Mutating a nanobody against a phage GIY-YIG domain-containing protein

The target is a GIY-YIG domain-containing protein from an uncultured Caudovirales phage.

Target sequence: MKRKLAGIYKIEHSSGYYYIGMSVSIFERWQSHYTSIKINKHSSTEFMNLWNSTKPYEWTFSIIESISITEYKKVSQLKGKELEKGFRQLLLRTERNHMSQHSITWSLNKDKKYFS

Starting nanobody, numbered sequentially along the chain: QVQLQESGGGLVQAGGSLRLSCAASGRFADHLNMGWFRQAPGKEREFVTAISWDGDSTNYADSVKGRFTISRDNAKNTAYLQMNSLKPEDTAVYYCAGTFPDSFLSIADYNYWGQGTQVTVSS

Modelled complex:
């Protein structure tokens, strides 16, 4: 069974602008970003504008923190739907913590509520 | 893997105050919703208060509203229960509890429990 890599990631332009996200499957999520960018339908207007005026090789996709659902299952003792809900909440909480450590001025995220 | 350790219990006269602490440790402990429950002699364990992992949501049993305050210090992974205007009816073993899911207002929601700390309020 193929393991999905879950966690928090950053998409960063060489100028210093960045986007922070989370996913239960980071690599599938990155493919979704590429698809949205390709059809000019990414939800962040700021991100689309910068991407459209720059070159792809100026961008870096990186993993900030990976989180094991297997480890979370052991710790939480959750199963099934409760495990899925709890793990998604863990990812959202972890994303918020990373956002709070990053500058709102340089963020390309649409929702900037948790940036500092 | 998560461990919860209560402290601060003791004997106090009616009208007095106590502050309980619950230190959480272990993997993902900084993401726990935390609550306090109590069990008086001959009674079932009952909900007292709870606080969400980020501190943004709190809930109190009607019997303690206005007298008890829950708070947390996320840098220390510690929840606090400030108990003021204590009554003999508050006498119980107080248990700290933790859970990861967003539902955290019922005893059935909690997966992790401390050993308990005795609070005795004399008249």
């Amino acid at each position: 069974m193929k393991r999905k890599l879950a966690g928090i990631y950053k998409i960063e332009h060489s100028s210093g602008y960045y986007y922070i996200g989370m996913s239960v499957s980071i690599f599938e999520r990155w493919q979704s970003h590429y698809t949205s960018i390709k059809i000019n339908k990414h939800s962040s207007t700021e991100f689309m504008n910068l991407w459209n005026s720059t070159k792809p090789y100026e961008w870096t996709f990186s993993i900030i923190e990976s989180i094991s659902i297997t480890e979370y299952k052991k710790v939480s003792q959750l199963k099934g739907k409760e495990l899925e809900k709890g793990f998604r909440q863990l990812l959202l909480r972890t994303e918020r913590n990373h956002m709070s450590q990053h500058s709102i001025t340089w963020s390309l995220n649409k929702d900037k509520k948790y940036f500092s | 893997q998560v461990q919860l350790q209560e402290s601060g219990g003791g004997l106090v006269q009616a009208g007095g105050s106590l502050r309980l602490s619950c230190a959480a440790s272990g993997r993902f402990a900084d993401h726990l919703n935390m609550g306090w429950f109590r069990q008086a002699p001959g009674k079932e364990r009952e909900f007292v208060t709870a606080i969400s992992w980020d501190g943004d949501s709190t809930n109190y049993a009607d019997s303690v509203k206005g007298r008890f305050t829950i708070s947390r210090d996320n840098a220390k992974n510690t929840a606090y229960l400030q108990m003021n205007s204590l009554k003999p009816e508050d006498t119980a073993v107080y248990y700290c509890a933790g859970t990861f899911p967003d539902s955290f207002l019922s005893i059935a929601d909690y997966n992790y429990w401390g050993q308990g700390t005795q609070v005795t309020v004399s008249s």

All structures and binding outcomes here are computational predictions, and none has been measured.

The first candidate makes two mutations in the nanobody's CDR3, F100L and N111D, and is predicted to diminish binding. In the starting design, Phe100 rests against the target's Tyr72, Val75 and Ser76, with a backbone hydrogen bond to Arg93, while Asn111 only grazes Ser76. The mutant cannot be placed reliably on the target, and the pair leaves each mutation's share unclear. The starting design remains the baseline.

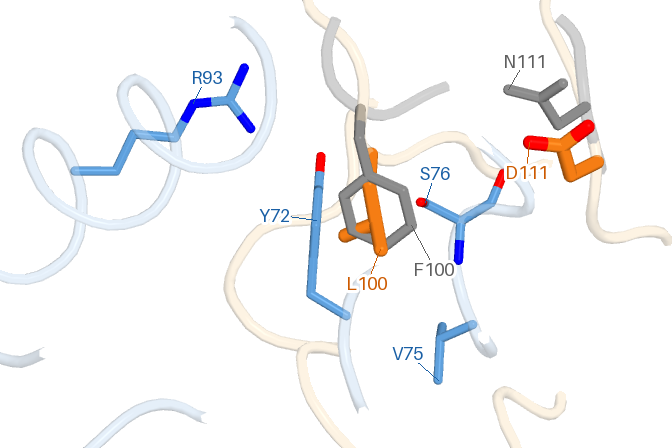
F100L and N111D are shown with the target's Tyr72, Val75, Ser76 and Arg93, with old side chains in gray, new ones in orange and target residues in blue. Only one of the repeated predictions is pictured each time, with dashes for its possible hydrogen bonds; the text follows the consensus of the predictions, so the two can differ.

Y112F, also in CDR3, is predicted to boost binding. Removing the hydroxyl costs a hydrogen bond to the backbone of the target's Val75, and the ring now lies against Ser76 and Gln77. The nanobody's His31 and Phe100 also lose hydrogen bonds, to the target's Thr94 and Arg93 respectively. A better-seated ring may outweigh these losses, though the contacts alone do not establish that. Y112F joins the baseline.

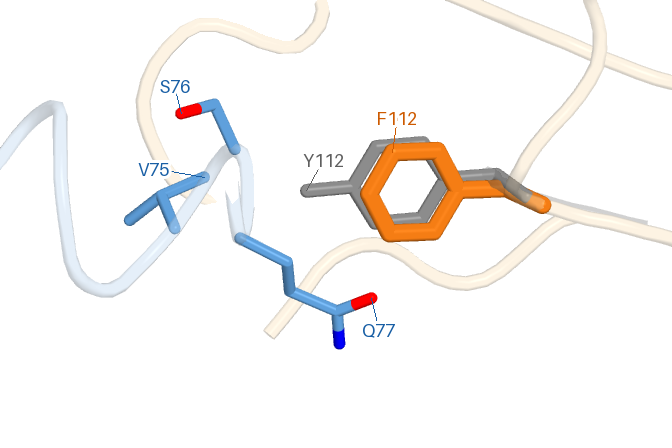
Y112F is shown with the target's Val75, Ser76 and Gln77.

Pairing F28S in CDR1 with W53E in CDR2 is predicted to diminish binding sharply. Phe28 had been nestled among the target's Ile67, Glu71, Tyr72, Val75 and Leu90, and Trp53 had leaned on Arg93 and Arg96. No dependable bound structure emerges for the mutant. Replacing both aromatic rings with smaller polar groups probably removes too much buried surface, but neither mutation is tested alone. Both are dropped.

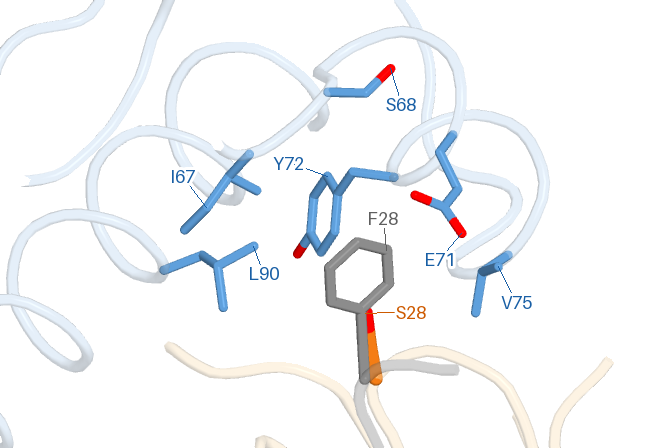
F28S, laid onto the earlier design's pose, is shown with the target's Ile67, Ser68, Glu71, Tyr72, Val75 and Leu90.

With P101R in CDR3, the prediction is a boost in binding. Proline made only glancing contact with the target's Leu78 and Arg93, whereas the long, positively charged arginine forms a salt bridge with Glu82, a plausible source of the gain. Nearby, the nanobody's Asn111 picks up a hydrogen bond to the target's Gln77, and Phe112 leaves Ser76. The baseline now carries Y112F and P101R.

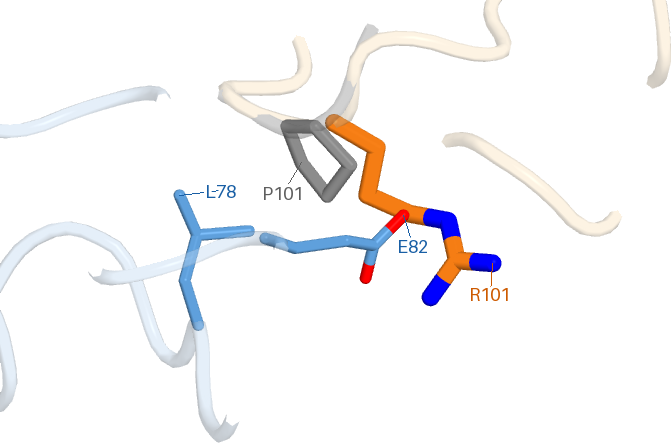
P101R is shown with the target's Leu78 and Glu82, with the old binder laid onto the new pose.

The next candidate combines H31K in CDR1 with R101H and is predicted to diminish binding greatly. Lys31 keeps histidine's contacts with the target's Leu90 and Arg93, adding Thr94 and a backbone hydrogen bond to Arg93. His101 touches Leu78 and Glu82 and also bonds to Arg93 through the backbone, but the salt bridge is gone. The nanobody's CDR2 gains contacts while its Asp30, Phe100 and Asp102 lose some. The mostly neutral histidine may suit Glu82 poorly, and lysine may be unwelcome beside Arg93. Neither mutation is kept.

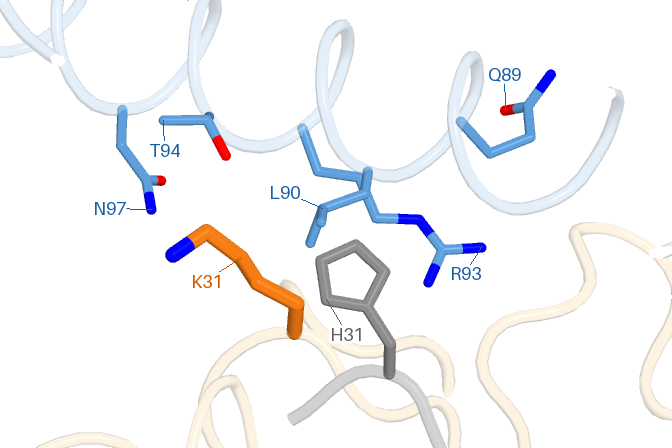
H31K is shown with the target's Gln89, Leu90, Arg93, Thr94 and Asn97.

R101N on its own is predicted to diminish binding. Short, uncharged asparagine gives up the salt bridge to the target's Glu82 and merely brushes Leu78. This suggests that polarity alone is not enough at this position, and Arg101 stays.

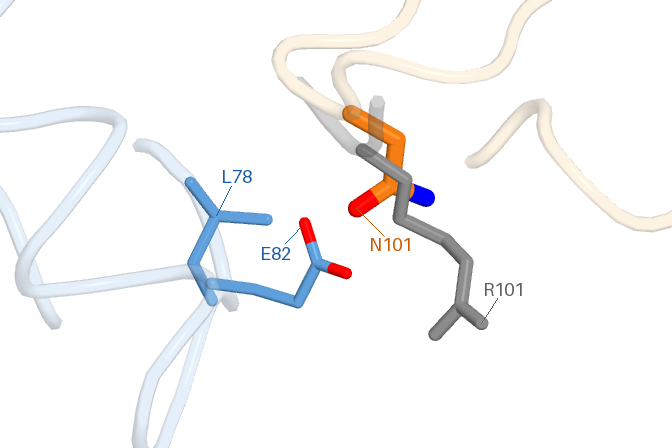
R101N is shown with the target's Leu78 and Glu82.

For F100K, the models predict greatly diminished binding. The baseline's Phe100 covers the target's Tyr72, Val75, Ser76 and Leu78, and with lysine the complex has no trustworthy arrangement. A flexible, charged side chain is probably a poor substitute on this largely nonpolar patch, where it would shed water without finding an acidic partner. The baseline is unchanged.

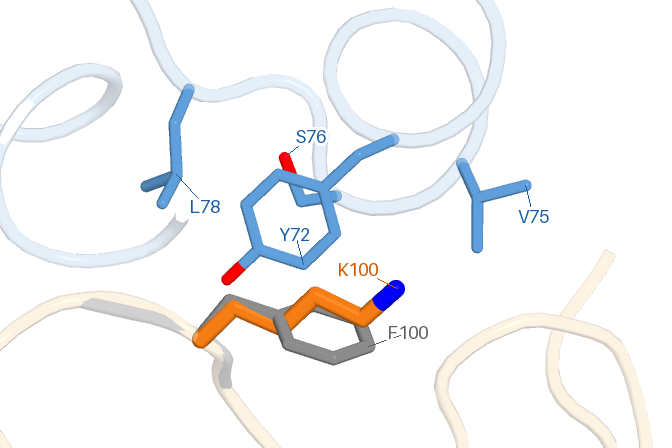
F100K, laid onto the earlier design's pose, is shown with the target's Tyr72, Val75, Ser76 and Leu78.

F100S is predicted to diminish binding steeply. Serine still touches the target's Tyr72 but no longer reaches Val75, Ser76 or Leu78. The nanobody's Asp102 gains a hydrogen bond to the target's Gln89, while Asn111 loses its bond to Gln77. Since serine carries no charge, the likely problem is the missing nonpolar bulk. Phe100 is retained.

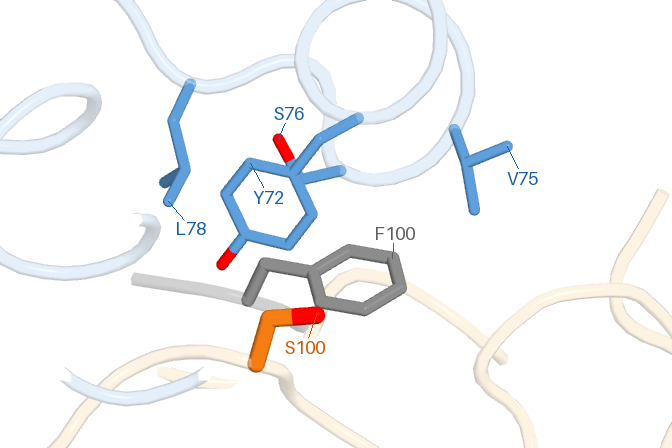
F100S is shown with the target's Tyr72, Val75, Ser76 and Leu78.

Predicted binding is essentially unchanged by R101K. Lysine lies along the target's Leu78 and Glu82, although it does not form arginine's salt bridge in the model. A long, positive side chain near Glu82 therefore seems to matter more than one exact pairing geometry. With no clear gain, the baseline keeps arginine.

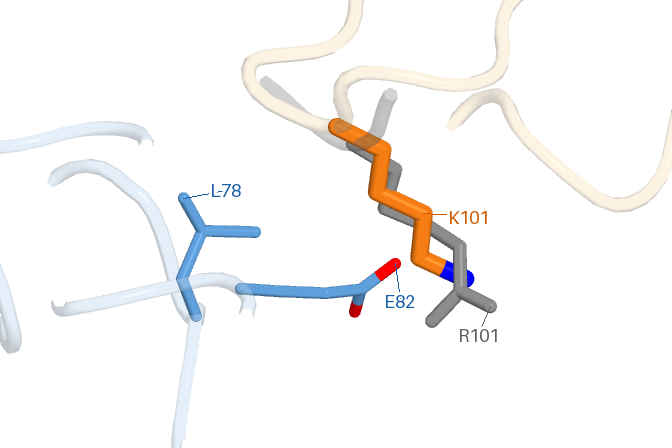
R101K is shown with the target's Leu78 and Glu82.

The single mutation F100L is predicted to diminish binding, though less severely than lysine or serine there. Of the ring's partners on the target, leucine keeps only Ser76. Elsewhere, the backbone hydrogen bond to the target's Arg93 passes from the nanobody's Asp30 to His31, and Asp102 loses its close fit against Lys85. Hydrophobicity appears to help, but leucine presumably lacks the breadth to span the patch, and it is set aside.

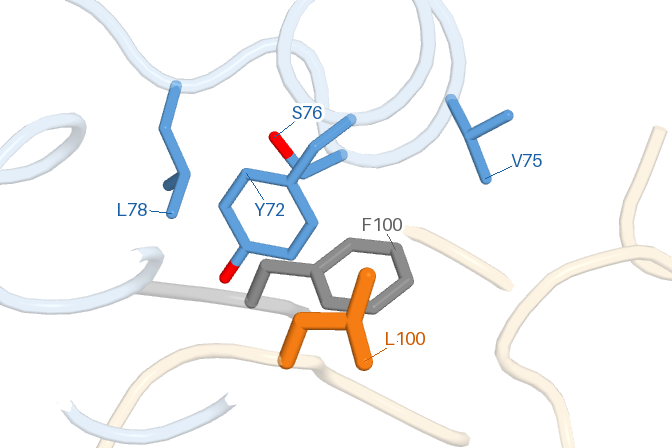
F100L is shown with the target's Tyr72, Val75, Ser76 and Leu78.

Reversing a charge with R101E is predicted to diminish binding markedly. Glutamate touches the target's Leu78 but puts a negative charge close to Glu82, and the nanobody's Asn111 loses its hydrogen bond to Gln77. Repulsion would explain the order of the substitutions here: positive lysine holds level, neutral asparagine falls behind and negative glutamate falls further. Arg101 remains.

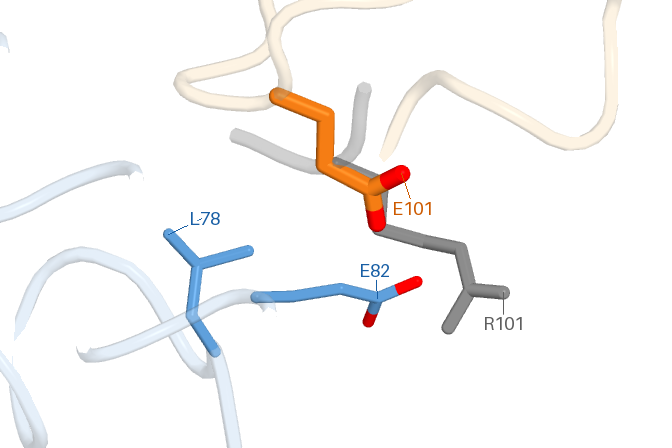
R101E is shown with the target's Leu78 and Glu82.

F104Y in CDR3 leaves predicted binding about where it was. Neither ring makes lasting contact with the target, so the added hydroxyl has no evident partner there. A new hydrogen bond from the nanobody's Asp102 to the target's Gln89 brings no clear benefit, and the mutation is not carried forward.

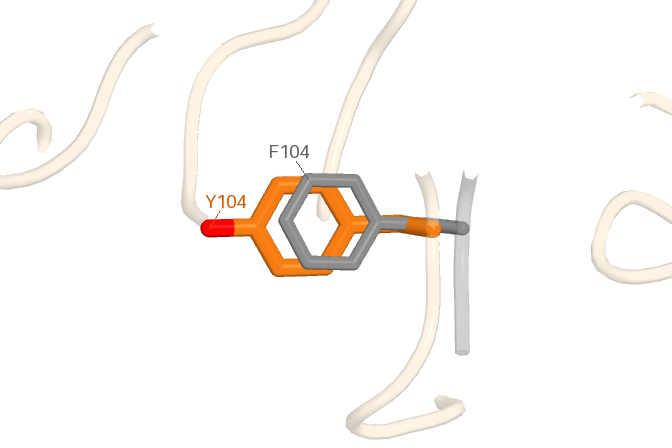
F104Y is shown, with no target residue close enough to be drawn.

Together, H31Y and F112L are predicted to diminish binding. Like lysine earlier, Tyr31 touches the target's Leu90, Arg93 and Thr94, with a backbone hydrogen bond to Arg93. Leu112 skims Gln77, where phenylalanine had skimmed Val75 as well. Again CDR2 gains contacts while the nanobody's Asp30, Phe100 and Asp102 lose some. The repeated pattern hints that a longer residue at position 31 shifts the nanobody unfavorably, but F112L could also contribute. The baseline stands.

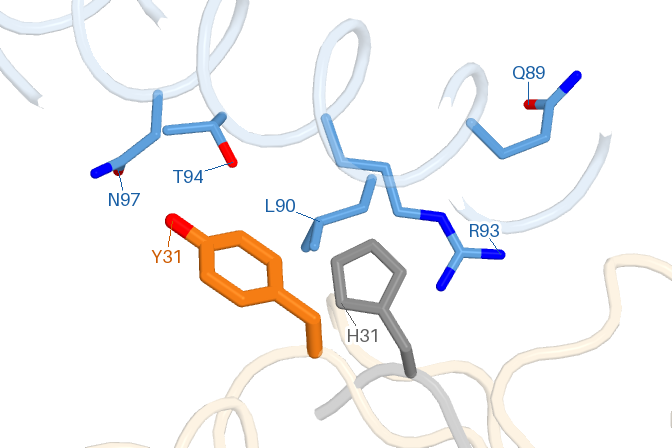
H31Y is shown with the target's Gln89, Leu90, Arg93, Thr94 and Asn97.

A candidate with H31G and D102F is predicted to boost binding. Glycine gives up contact with the target's Leu90 and only just meets Arg93. In CDR3, Phe102 trades aspartate's salt bridge with Lys85 for broad contact with the target's helix at Glu82, Lys85, Gly86 and Gln89, plus a backbone hydrogen bond to Glu82. Because Gly86 has no side chain, it plausibly leaves room for the ring to lie flat. The nanobody's Asp30 swaps its backbone hydrogen bond to Arg93 for a salt bridge, and Phe100 loses touch with Tyr72. The credit cannot be divided between the mutations, and both enter the baseline.

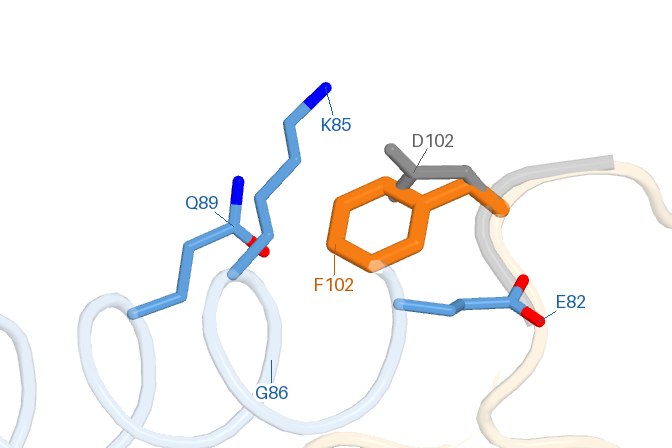
D102F is shown with the target's Glu82, Lys85, Gly86 and Gln89.

F28L with F102R is predicted to diminish binding severely. Phe28 had filled the site formed by the target's Ile67, Glu71, Tyr72, Val75 and Leu90, and Phe102 had covered the helix from Glu82 to Gln89. No convincing binding mode is found for the mutant. Leucine may underfill the first site, and arginine may be repelled by Lys85 at the second, but either could dominate. Both phenylalanines stay.

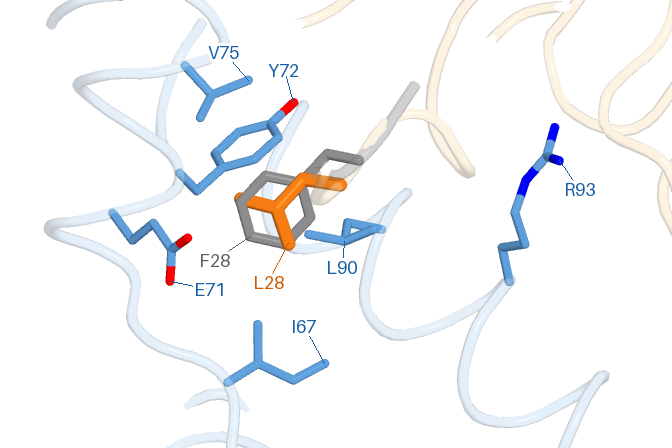
F28L is shown with the target's Ile67, Glu71, Tyr72, Val75, Leu90 and Arg93.

A108S in CDR3 makes no appreciable difference to predicted binding. Neither alanine nor serine keeps a consistent contact with the target, which probably explains the indifference. Alanine is kept.

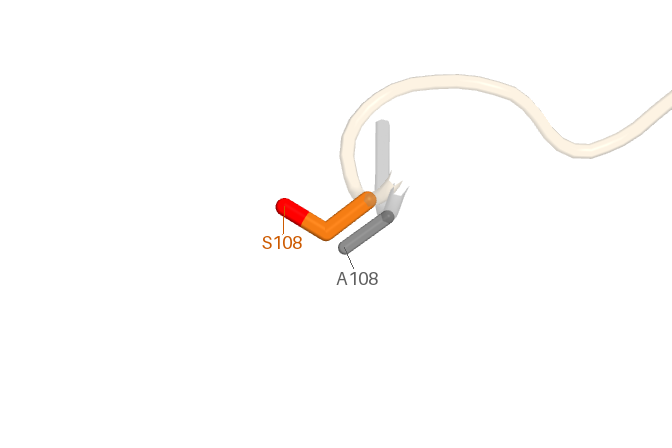
A108S is shown, with no target residue close enough to be drawn.

The best design overall carries H31G, P101R, D102F and Y112F. It is predicted to bind far better than the starting nanobody, although confidence in the modelled interface is only moderate.

Final sequence: QVQLQESGGGLVQAGGSLRLSCAASGRFADGLNMGWFRQAPGKEREFVTAISWDGDSTNYADSVKGRFTISRDNAKNTAYLQMNSLKPEDTAVYYCAGTFRFSFLSIADYNFWGQGTQVTVSS

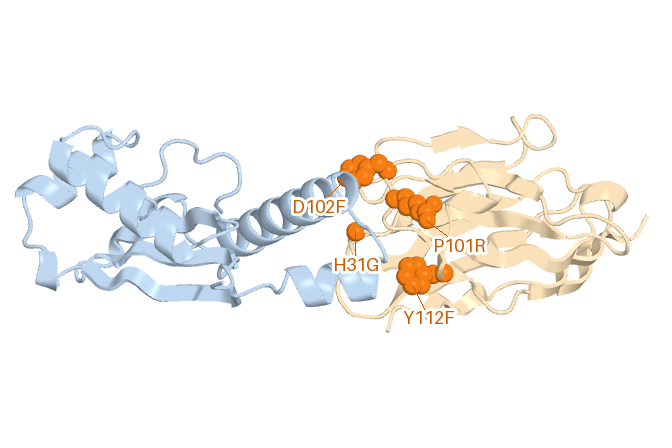
The whole final complex is shown with the target in pale blue, the nanobody in pale orange and the side chains that differ from the start as orange spheres.

Against this target, the predictions favor aromatic rings that cover nonpolar surface, flanked by complementary charges. The clearest preference is for phenylalanine at nanobody position 100, over the target's Val75, Ser76 and Leu78. Phe28 in the site around Ile67, Tyr72 and Leu90, Phe102 over Gly86, and Trp53 against Arg93 also appear to carry the interface, though they were only changed in pairs.

Position 101 favors arginine or lysine near the target's Glu82, even though the final model shows contact with Leu78 and Glu82 without a clear salt bridge. The nanobody's Arg27 and Asp30 pair with the target's Glu71 and Arg93, and Asn111 hydrogen bonds to Gln77. Phenylalanine is preferred to tyrosine at 112, and glycine at 31 is favored at least alongside Phe102. The predictions argue against smaller or charged residues at 100, short neutral or acidic ones at 101 and, more tentatively, long ones at 31. Conservative changes at 104 and 108, which make no lasting contact with the target, offer little.